# Reshaping a minibinder against a cofactor biosynthesis protein

A glutamine sat among the isoleucines of this site, a polar side chain on an otherwise greasy stretch of helix, with charged residues around the rim. The target was a dinitrogenase iron-molybdenum cofactor biosynthesis protein from the Terrabacteria group, possibly just one domain of it. All structures and binding effects described here came from prediction, not from laboratory measurement.

Target sequence: MRIAIPVQNNTKDTKVSTSFGRSPYFLIFDIKENVTQYIVNTAKDAQGGAGIKASQIIIDNKADVVITPQCGNNAYEVLKEAGIEVLESKGDIVEKNIIYYQNQKLNSLTDVHAGFHGAK

Starting binder, a 70-residue minibinder: DFDYKEEIAILFRDSPEVRKFSERDIRRLRAKLKAVFLQEDLTREEIREYIRQILEEAIRENKLEELDNQ

Predicted complex (target, then binder):
């Protein structure tokens, strides 16, 4: 199980980025190996389709779950097509969001988009 | 429904190595191909080139995965 989180920098103290497609980095946490990686998000400077390009990076890094504060419609559709679960982050502390995921405390963005919170 | 479904199906038929992929690898490949078709700025030549690159990389990754599992 590999968790991807958009993050502001590549240090242990990093915080969840408010942008998915234009975040500077993605943190990849492998639960089984208990290993953290930081991936440069090369999509952040794209002239267009940053979310789509970022989604391809997430797929290439074999993520099973994305925890993010938000995600554009096209990026979401690419992630969903790949079978990647997209969950809404709570606050900007990375370690707390990982704990929330492991305790099943995070809401699916699919539920948010389909139900109560999306302005669609 | 995905608008590029038939085009992707033809590509999979014409790429026999893809027939060996796991269901998860097929989903990932299909998603990356969908991403190319969602980008609005691309010419037909650019789309064709990206699709070729994506297919080649997927085949290469699958071959490495097979060797690791043997």
């Amino acid at each position: 199980m590999r968790i991807a989180i958009p993050v502001q920098n590549n240090t242990k103290d990093t915080k969840v980025s408010t942008s998915f497609g234009r975040s500077p980095y993605f943190l990849i946490f492998d639960i089984k190996e208990n290993v953290t990686q930081y991936i440069v998000n090369t999509a952040k400077d794209a002239q267009g389709g940053a979310g789509i390009k970022a989604s391809q990076i997430i797929i290439d890094n074999k993520a099973d779950v994305v925890i993010t504060p938000q995600c554009g419609n096209n990026a979401y559709e690419v992630l969903k097509e790949a079978g990647i679960e997209v969950l809404e982050s709570k606050g900007d502390i990375v370690e707390k969001n990982i704990i929330y995921y492991q305790n099943q405390k995070l809401n699916s963005l699919t539920d948010v988009h389909a139900g109560f919170h999306g302005a669609k | 429904d995905f608008d590029y479904k038939e085009e992707i199906a033809i590509l999979f038929r014409d790429s026999p190595e893809v027939r060996k992929f796991s269901e998860r690898d097929i989903r990932r490949l299909r998603a990356k191909l969908k991403a190319v078709f969602l980008q609005e700025d691309l010419t037909r030549e650019e789309i064709r080139e990206y699709i070729r690159q994506i297919l080649e990389e997927a085949i290469r990754e699958n071959k490495l995965e097979e060797l690791d599992n043997q």

The binder laid its third helix across two helical stretches of the target, one bearing I52, Q56, I59 and D60, the other N74, E77, V78, E81 and A82. Binder residues A31 and A35 faced the middle of this surface, while K32 formed a salt bridge with target D60, and K34 with target E77 and E81. Each design was made from the current lead, initially this starting binder, and compared with it.

## A35G/V36D

The A35G/V36D substitutions sharply reduced predicted affinity for the target. Binder A35 had rested against target Q56 and V78, while its neighbor V36 only grazed Q56. The variant could not be placed reliably, so there were no new contacts to read. Glycine and aspartate both tend to weaken helices, but the pair did not reveal which mattered. The starting binder remained the lead.

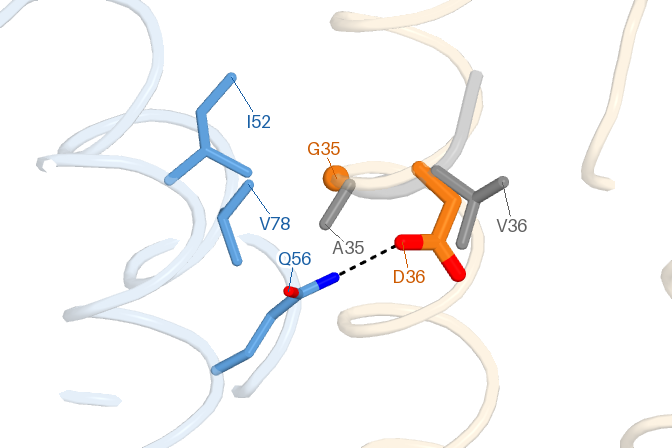
A35G/V36D near target I52, Q56 and V78, with old side chains in gray, new ones in orange and target residues in blue. Only one of the repeated predictions is pictured each time, with dashes for its possible hydrogen bonds; the discussion ignores those that don't recur across predictions.

## V36D/D41S

What V36D/D41S did, basically, was cut predicted binding severely. Binder D41, in the loop after the third helix, had made no lasting contact with the target, and again no trustworthy complex emerged. Suspicion fell on V36D, common to both designs, though it had not been isolated. Neither substitution was kept.

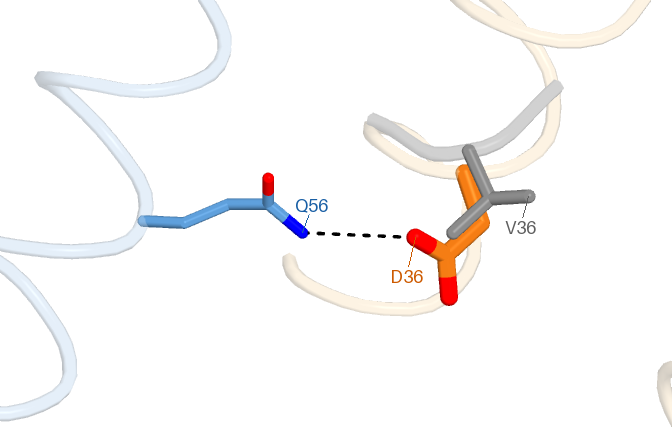
V36D beside target Q56.

## A31G/D41S/D68A

In the modelled complex, A31G/D41S/D68A was an affinity-enhancing change. Binder A31 had sat against target E81 and A82, and the glycine only brushed those residues, along with I59 and V78. Position 41 and position 68, in the fourth helix, had no stable target contact before or after. Elsewhere, binder E61 gained a salt bridge with target K62, and binder K34 lost its bridge with E81.

Removing a methyl group may have let the helix settle differently, but removing two negative charges could also have helped against this rather acidic site. All three substitutions went into the new lead.

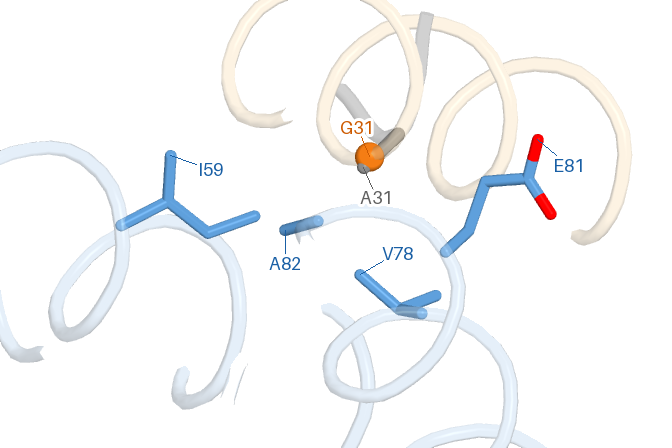
A31G facing target I59, V78, E81 and A82.

## Y4M/R27A/K32I

With Y4M/R27A/K32I, the binder was predicted to bind the target far less readily. Y4, in the binder's first helix, had leaned on target E81 and hydrogen-bonded to it, whereas methionine made no persistent contact. Shortening R27 kept target A82 but gave up G83. I32 lay against target Q56 and I59 but could not reproduce the lysine's salt bridge with D60.

The bridges from binder K34 to E77 and binder E61 to K62 also vanished. New contacts from binder L38 to I52, and from binder Q39 to K53 and Q56, evidently did not compensate. The combined loss of polar pairings was a plausible cause, and the lead stood.

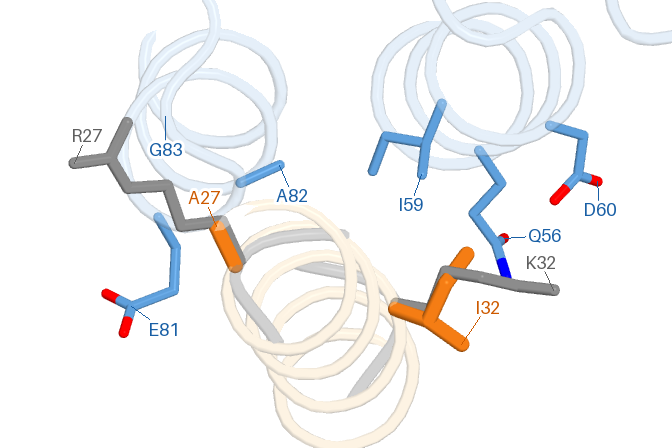
K32I and R27A with target Q56, I59, D60, E81, A82 and G83.

## R24Y/L38F

The R24Y/L38F variant was predicted to engage the target much less strongly than the current lead. Binder R24, on the third helix, had formed a salt bridge with target D64, which tyrosine reduced to a hydrogen bond. Farther along, L38 had touched target N74, and phenylalanine reached I52, E77 and V78 as well. Binder K34 recovered its bridge with E81, while binder E61 lost K62.

More contact did not mean a better design. The ring may have crowded the interface, or the charge pair at D64 may have been missed. Both substitutions were dropped.

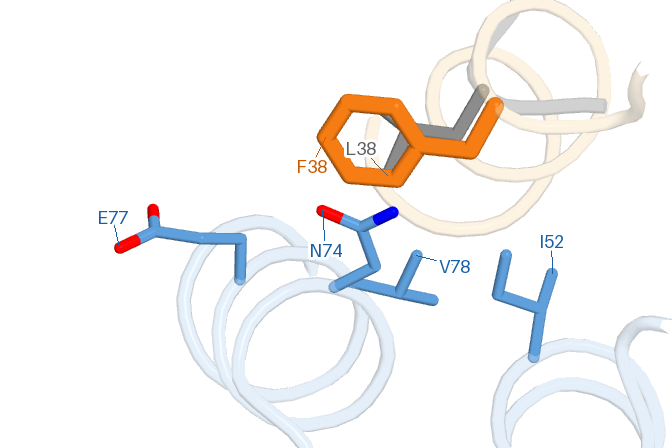
L38F among target I52, N74, E77 and V78.

## Y4P

The Y4P substitution was essentially neutral with respect to predicted affinity. Proline gave up the tyrosine's packing and hydrogen bond with target E81, and the bridge from binder K34 to target E77 disappeared too. Both interactions therefore looked dispensable, and a proline this near the start of a helix is often tolerated. The lead kept Y4.

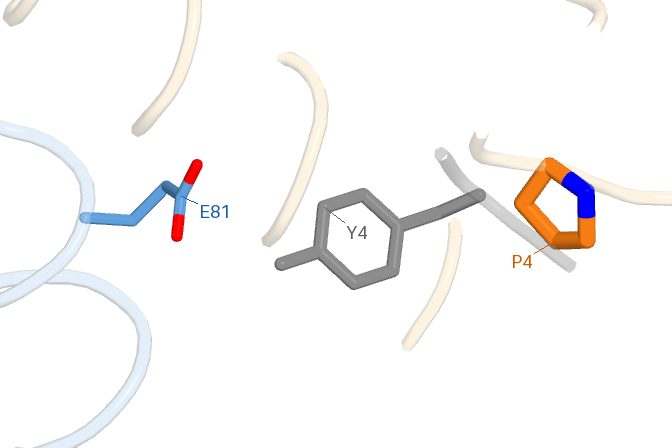
Y4P near target E81.

## R27H

What R27H did was leave predicted binding about as it was. Histidine covered target A82 and G83 just as arginine had, and binder R24 picked up hydrogen bonds to the backbone of target A63 and A82. Position 27 seemed to need neither arginine's full length nor its fixed positive charge. The substitution was not adopted.

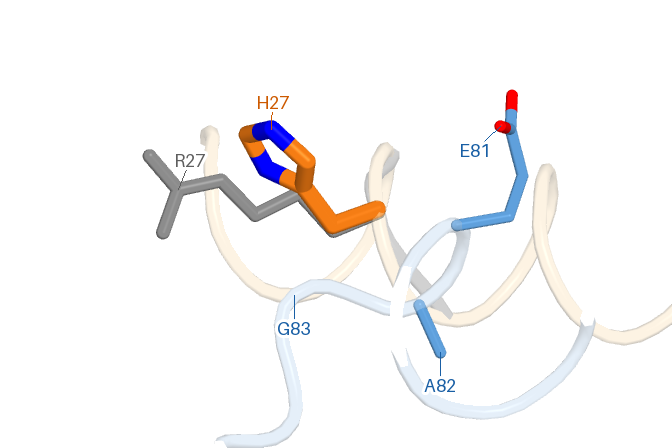
R27H alongside target E81, A82 and G83.

## Y4K/K32Q

For the binder in complex with the target, Y4K/K32Q was computed to be roughly affinity-neutral. Lysine at position 4 lost the contact with target E81, and binder K34 again let go of E77. Q32 stayed against target I59 and replaced the D60 salt bridge with a hydrogen bond. It also lay along Q56, hydrogen-bonding to both its side chain and its backbone.

A long, neutral, polar side chain could apparently stand in for lysine here, offering D60 a partner as isoleucine had not. The lead was unchanged.

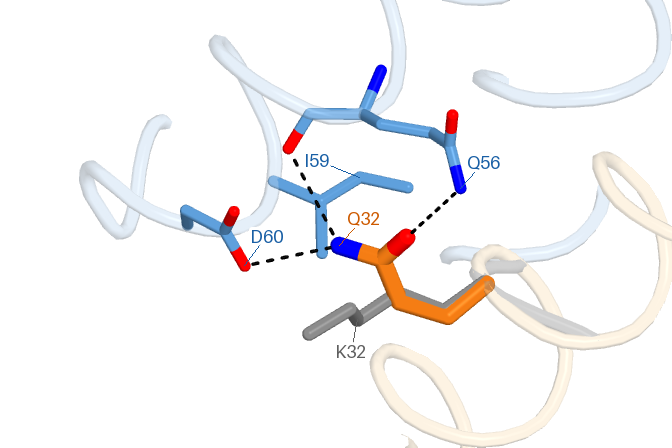
K32Q with target Q56, I59 and D60.

## R28V/A35S

Carrying R28V/A35S, the binder was expected to bind far less readily. Binder R28 had stretched across target I59 and K62, despite sharing the lysine's charge, and A35 had met Q56 and V78. The prediction gave no dependable arrangement for the variant. Valine may have been too short to cover I59, or serine's hydroxyl may have been unwelcome near V78. Neither was retained.

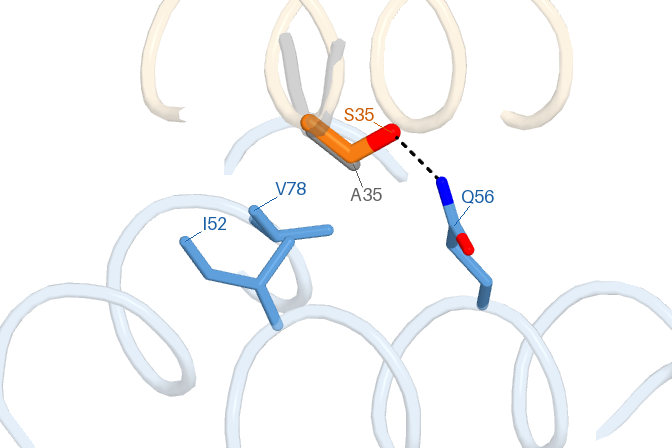
A35S facing target I52, Q56 and V78.

## K34L/Q39D

The K34L/Q39D variant engaged the target more strongly in the prediction than the current lead did. Binder K34 had lain against target E77 and E81, with a salt bridge to E77. Leucine gave up the bridge but kept both neighbors and added the hydrophobic V78. In the following loop, Q39 had only skimmed target I52, K53 and Q56, whereas aspartate formed a salt bridge with K53. Binder S41 then hydrogen-bonded to that same lysine.

Both substitutions made chemical sense, one covering nonpolar surface and the other answering a positive charge, but their shares could not be separated. This became the lead.

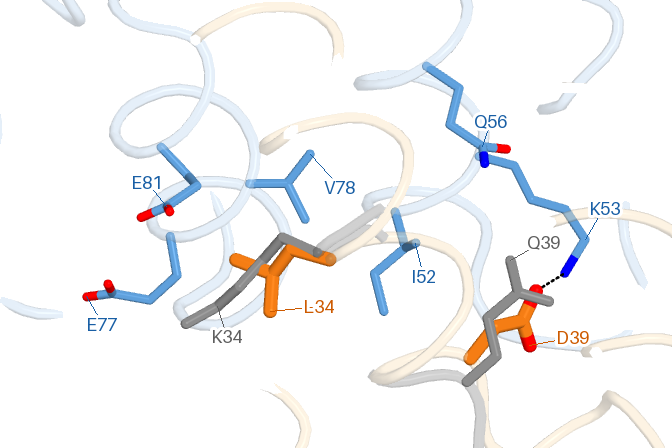
K34L/Q39D with target I52, K53, Q56, E77, V78 and E81.

## A35I/E61Y

The A35I/E61Y substitutions lowered predicted affinity. Isoleucine kept alanine's contacts with target Q56 and V78 and added I52, which binder L38 now touched too. On the binder's fourth helix, Y61 offered target K62 a hydrogen bond in place of the glutamate's salt bridge. Meanwhile, binder D39 and S41 both lost hold of target K53.

The bulkier residue at 35 may have propped the helix away and displaced the loop, though the weaker pairing with K62 could also have contributed. The pair was set aside.

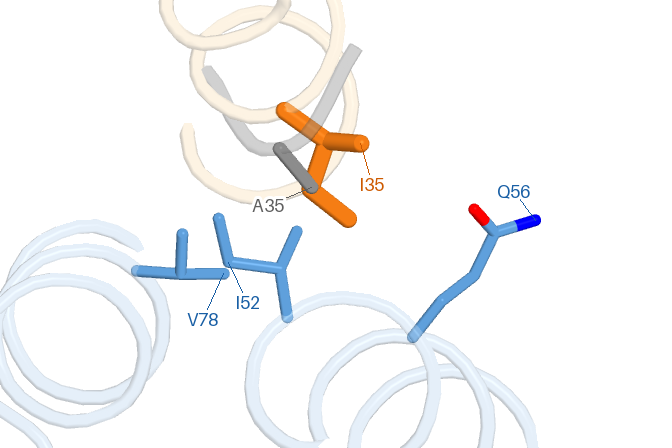
A35I against target I52, Q56 and V78.

## K5Y

K5Y basically left modelled binding where it was. Neither residue at this position in the binder's first helix held a contact with the target. Binder R24 gained hydrogen bonds to the backbone of target A63 and A82, and binder S41 lost its bond to K53, with no evident net effect. The lead kept K5.

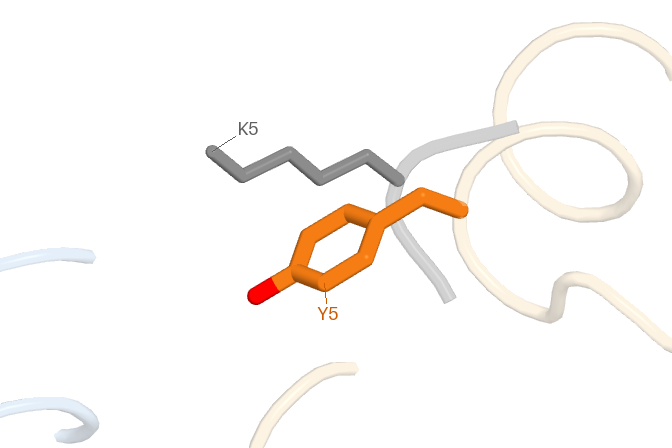
K5Y, with no target residue close enough to be drawn.

## R27E/R30W

In the computed complex, R27E/R30W was a strongly affinity-reducing change. Binder R27 had covered target A82 and G83, and R30 had lain against E81 and formed a salt bridge with it. No convincing pose was found for the variant. Placing a negative charge near E81 while replacing its arginine partner with a bulky ring probably suited this acidic edge poorly. The lead stayed as it was.

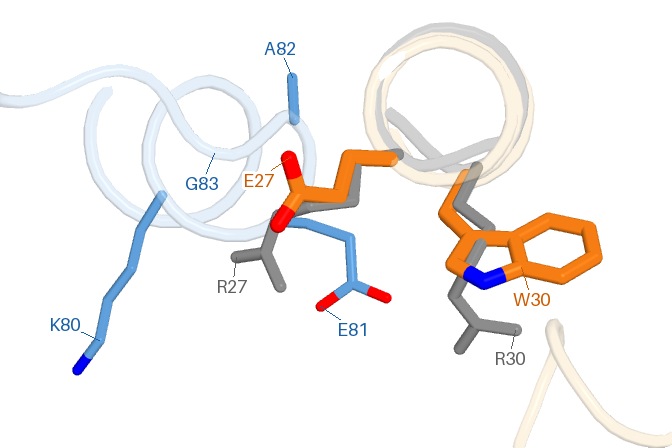
R27E/R30W near target K80, E81, A82 and G83.

## R28W/L34N

With R28W/L34N, the binder was predicted to bind much less readily. R28 had spanned target I59 and K62, and L34 had covered target E77, V78 and E81, but the variant's placement was too uncertain to interpret. Asparagine would be a poor replacement for leucine's nonpolar surface, and tryptophan lacks arginine's flexibility. Both replacements of R28 had fared badly, though each came with a second substitution. This design was discarded.

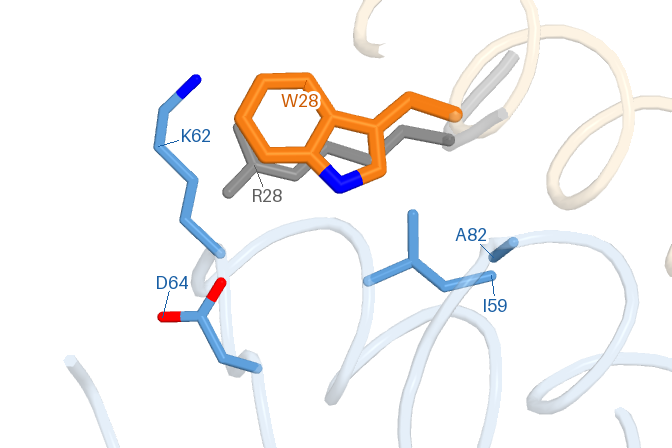
R28W near target I59, K62, D64 and A82.

## V36D

On its own, the V36D variant engaged the target far less strongly than the current lead, according to the model. Where valine had only grazed target Q56, aspartate hydrogen-bonded to it. Binder K5 gained a salt bridge with target E77 and binder R28 a hydrogen bond to the backbone of K62, while binder S41 lost K53.

These contacts did not explain so large a drop. Aspartate may have destabilized the binder's helix or been costly to bury. It was rejected, and it could well have accounted for the losses in the first two designs.

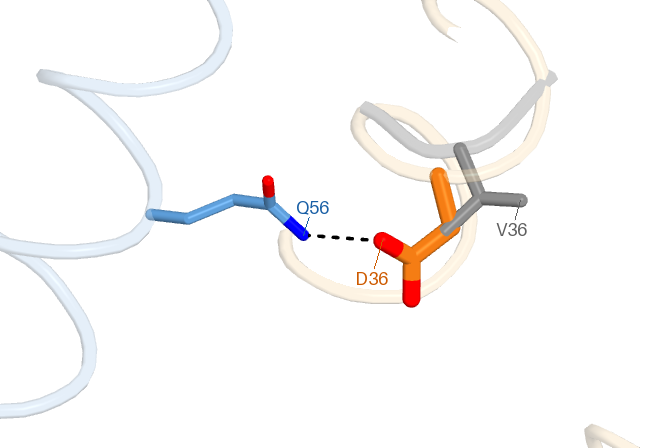
V36D next to target Q56.

## A35G

The A35G substitution, by itself, enhanced predicted affinity. Alanine had pressed against target Q56 and V78, and glycine only lightly touched those residues and I52. Its neighbors gained instead: binder K32 recovered a backbone hydrogen bond with Q56 that the starting design had made, and settled against D60, while binder D39 came against I52. Binder R27 lost contact with G83.

The simplest inference was that removing the side chain let the helix sit closer. That agreed with the poorer designs carrying serine or isoleucine here, and with V36D having masked the glycine earlier. A35G was carried forward.

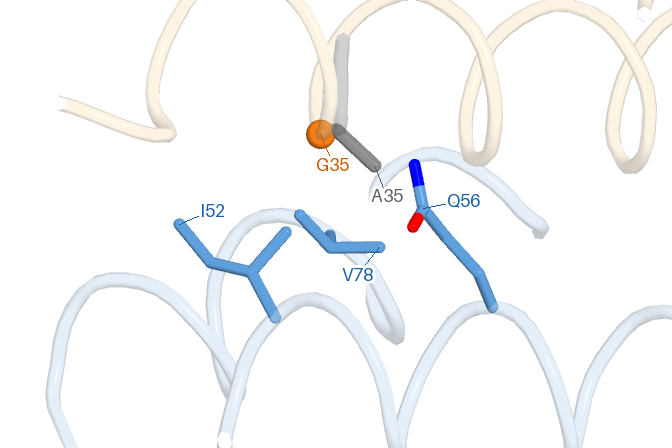
A35G facing target I52, Q56 and V78.

## What the target wants from a binder

That last design was the best overall. It carried A31G/K34L/A35G/Q39D/D41S/D68A, had a confidently modelled interface, and was predicted to bind far better than the starting binder.

Final sequence: DFDYKEEIAILFRDSPEVRKFSERDIRRLRGKLLGVFLDESLTREEIREYIRQILEEAIRENKLEELANQ

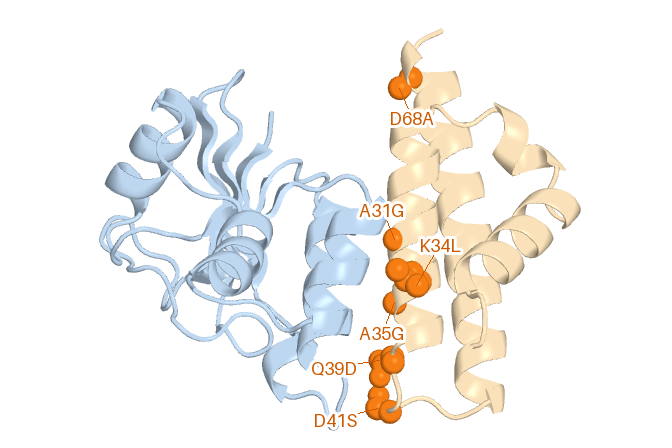
The whole final complex, with the target in pale blue, the binder in pale orange and side chains that differ from the start as orange spheres.

The predictions favored a helix with very little bulk facing the middle of the site. That meant glycine at binder position 35, opposite target Q56 and V78, and perhaps at 31, although that substitution was never isolated. Leucines at 34 and 38 flanked this region, lying against target E77 and E81, and N74, respectively. Position 32 suited a long polar side chain, lysine or glutamine, that could cross target I59 and reach D60.

Around the rim, the favored design paired opposite charges: binder R24 with target D64, R30 with E81, E61 with K62, and D39 with K53. Binder S41 also held K53 and the backbone of target G48. Binder R28 over target I59 seemed worth preserving, while position 27 accepted histidine and positions 4 and 5 were tolerant.

The clearest thing to avoid was aspartate at binder position 36. With less certainty, since they came in combinations, the predictions also disfavored anything larger than alanine at 35, isoleucine at 32, asparagine at 34, phenylalanine at 38, and an acid at 27 or the loss of the rim arginines at 24 and 30.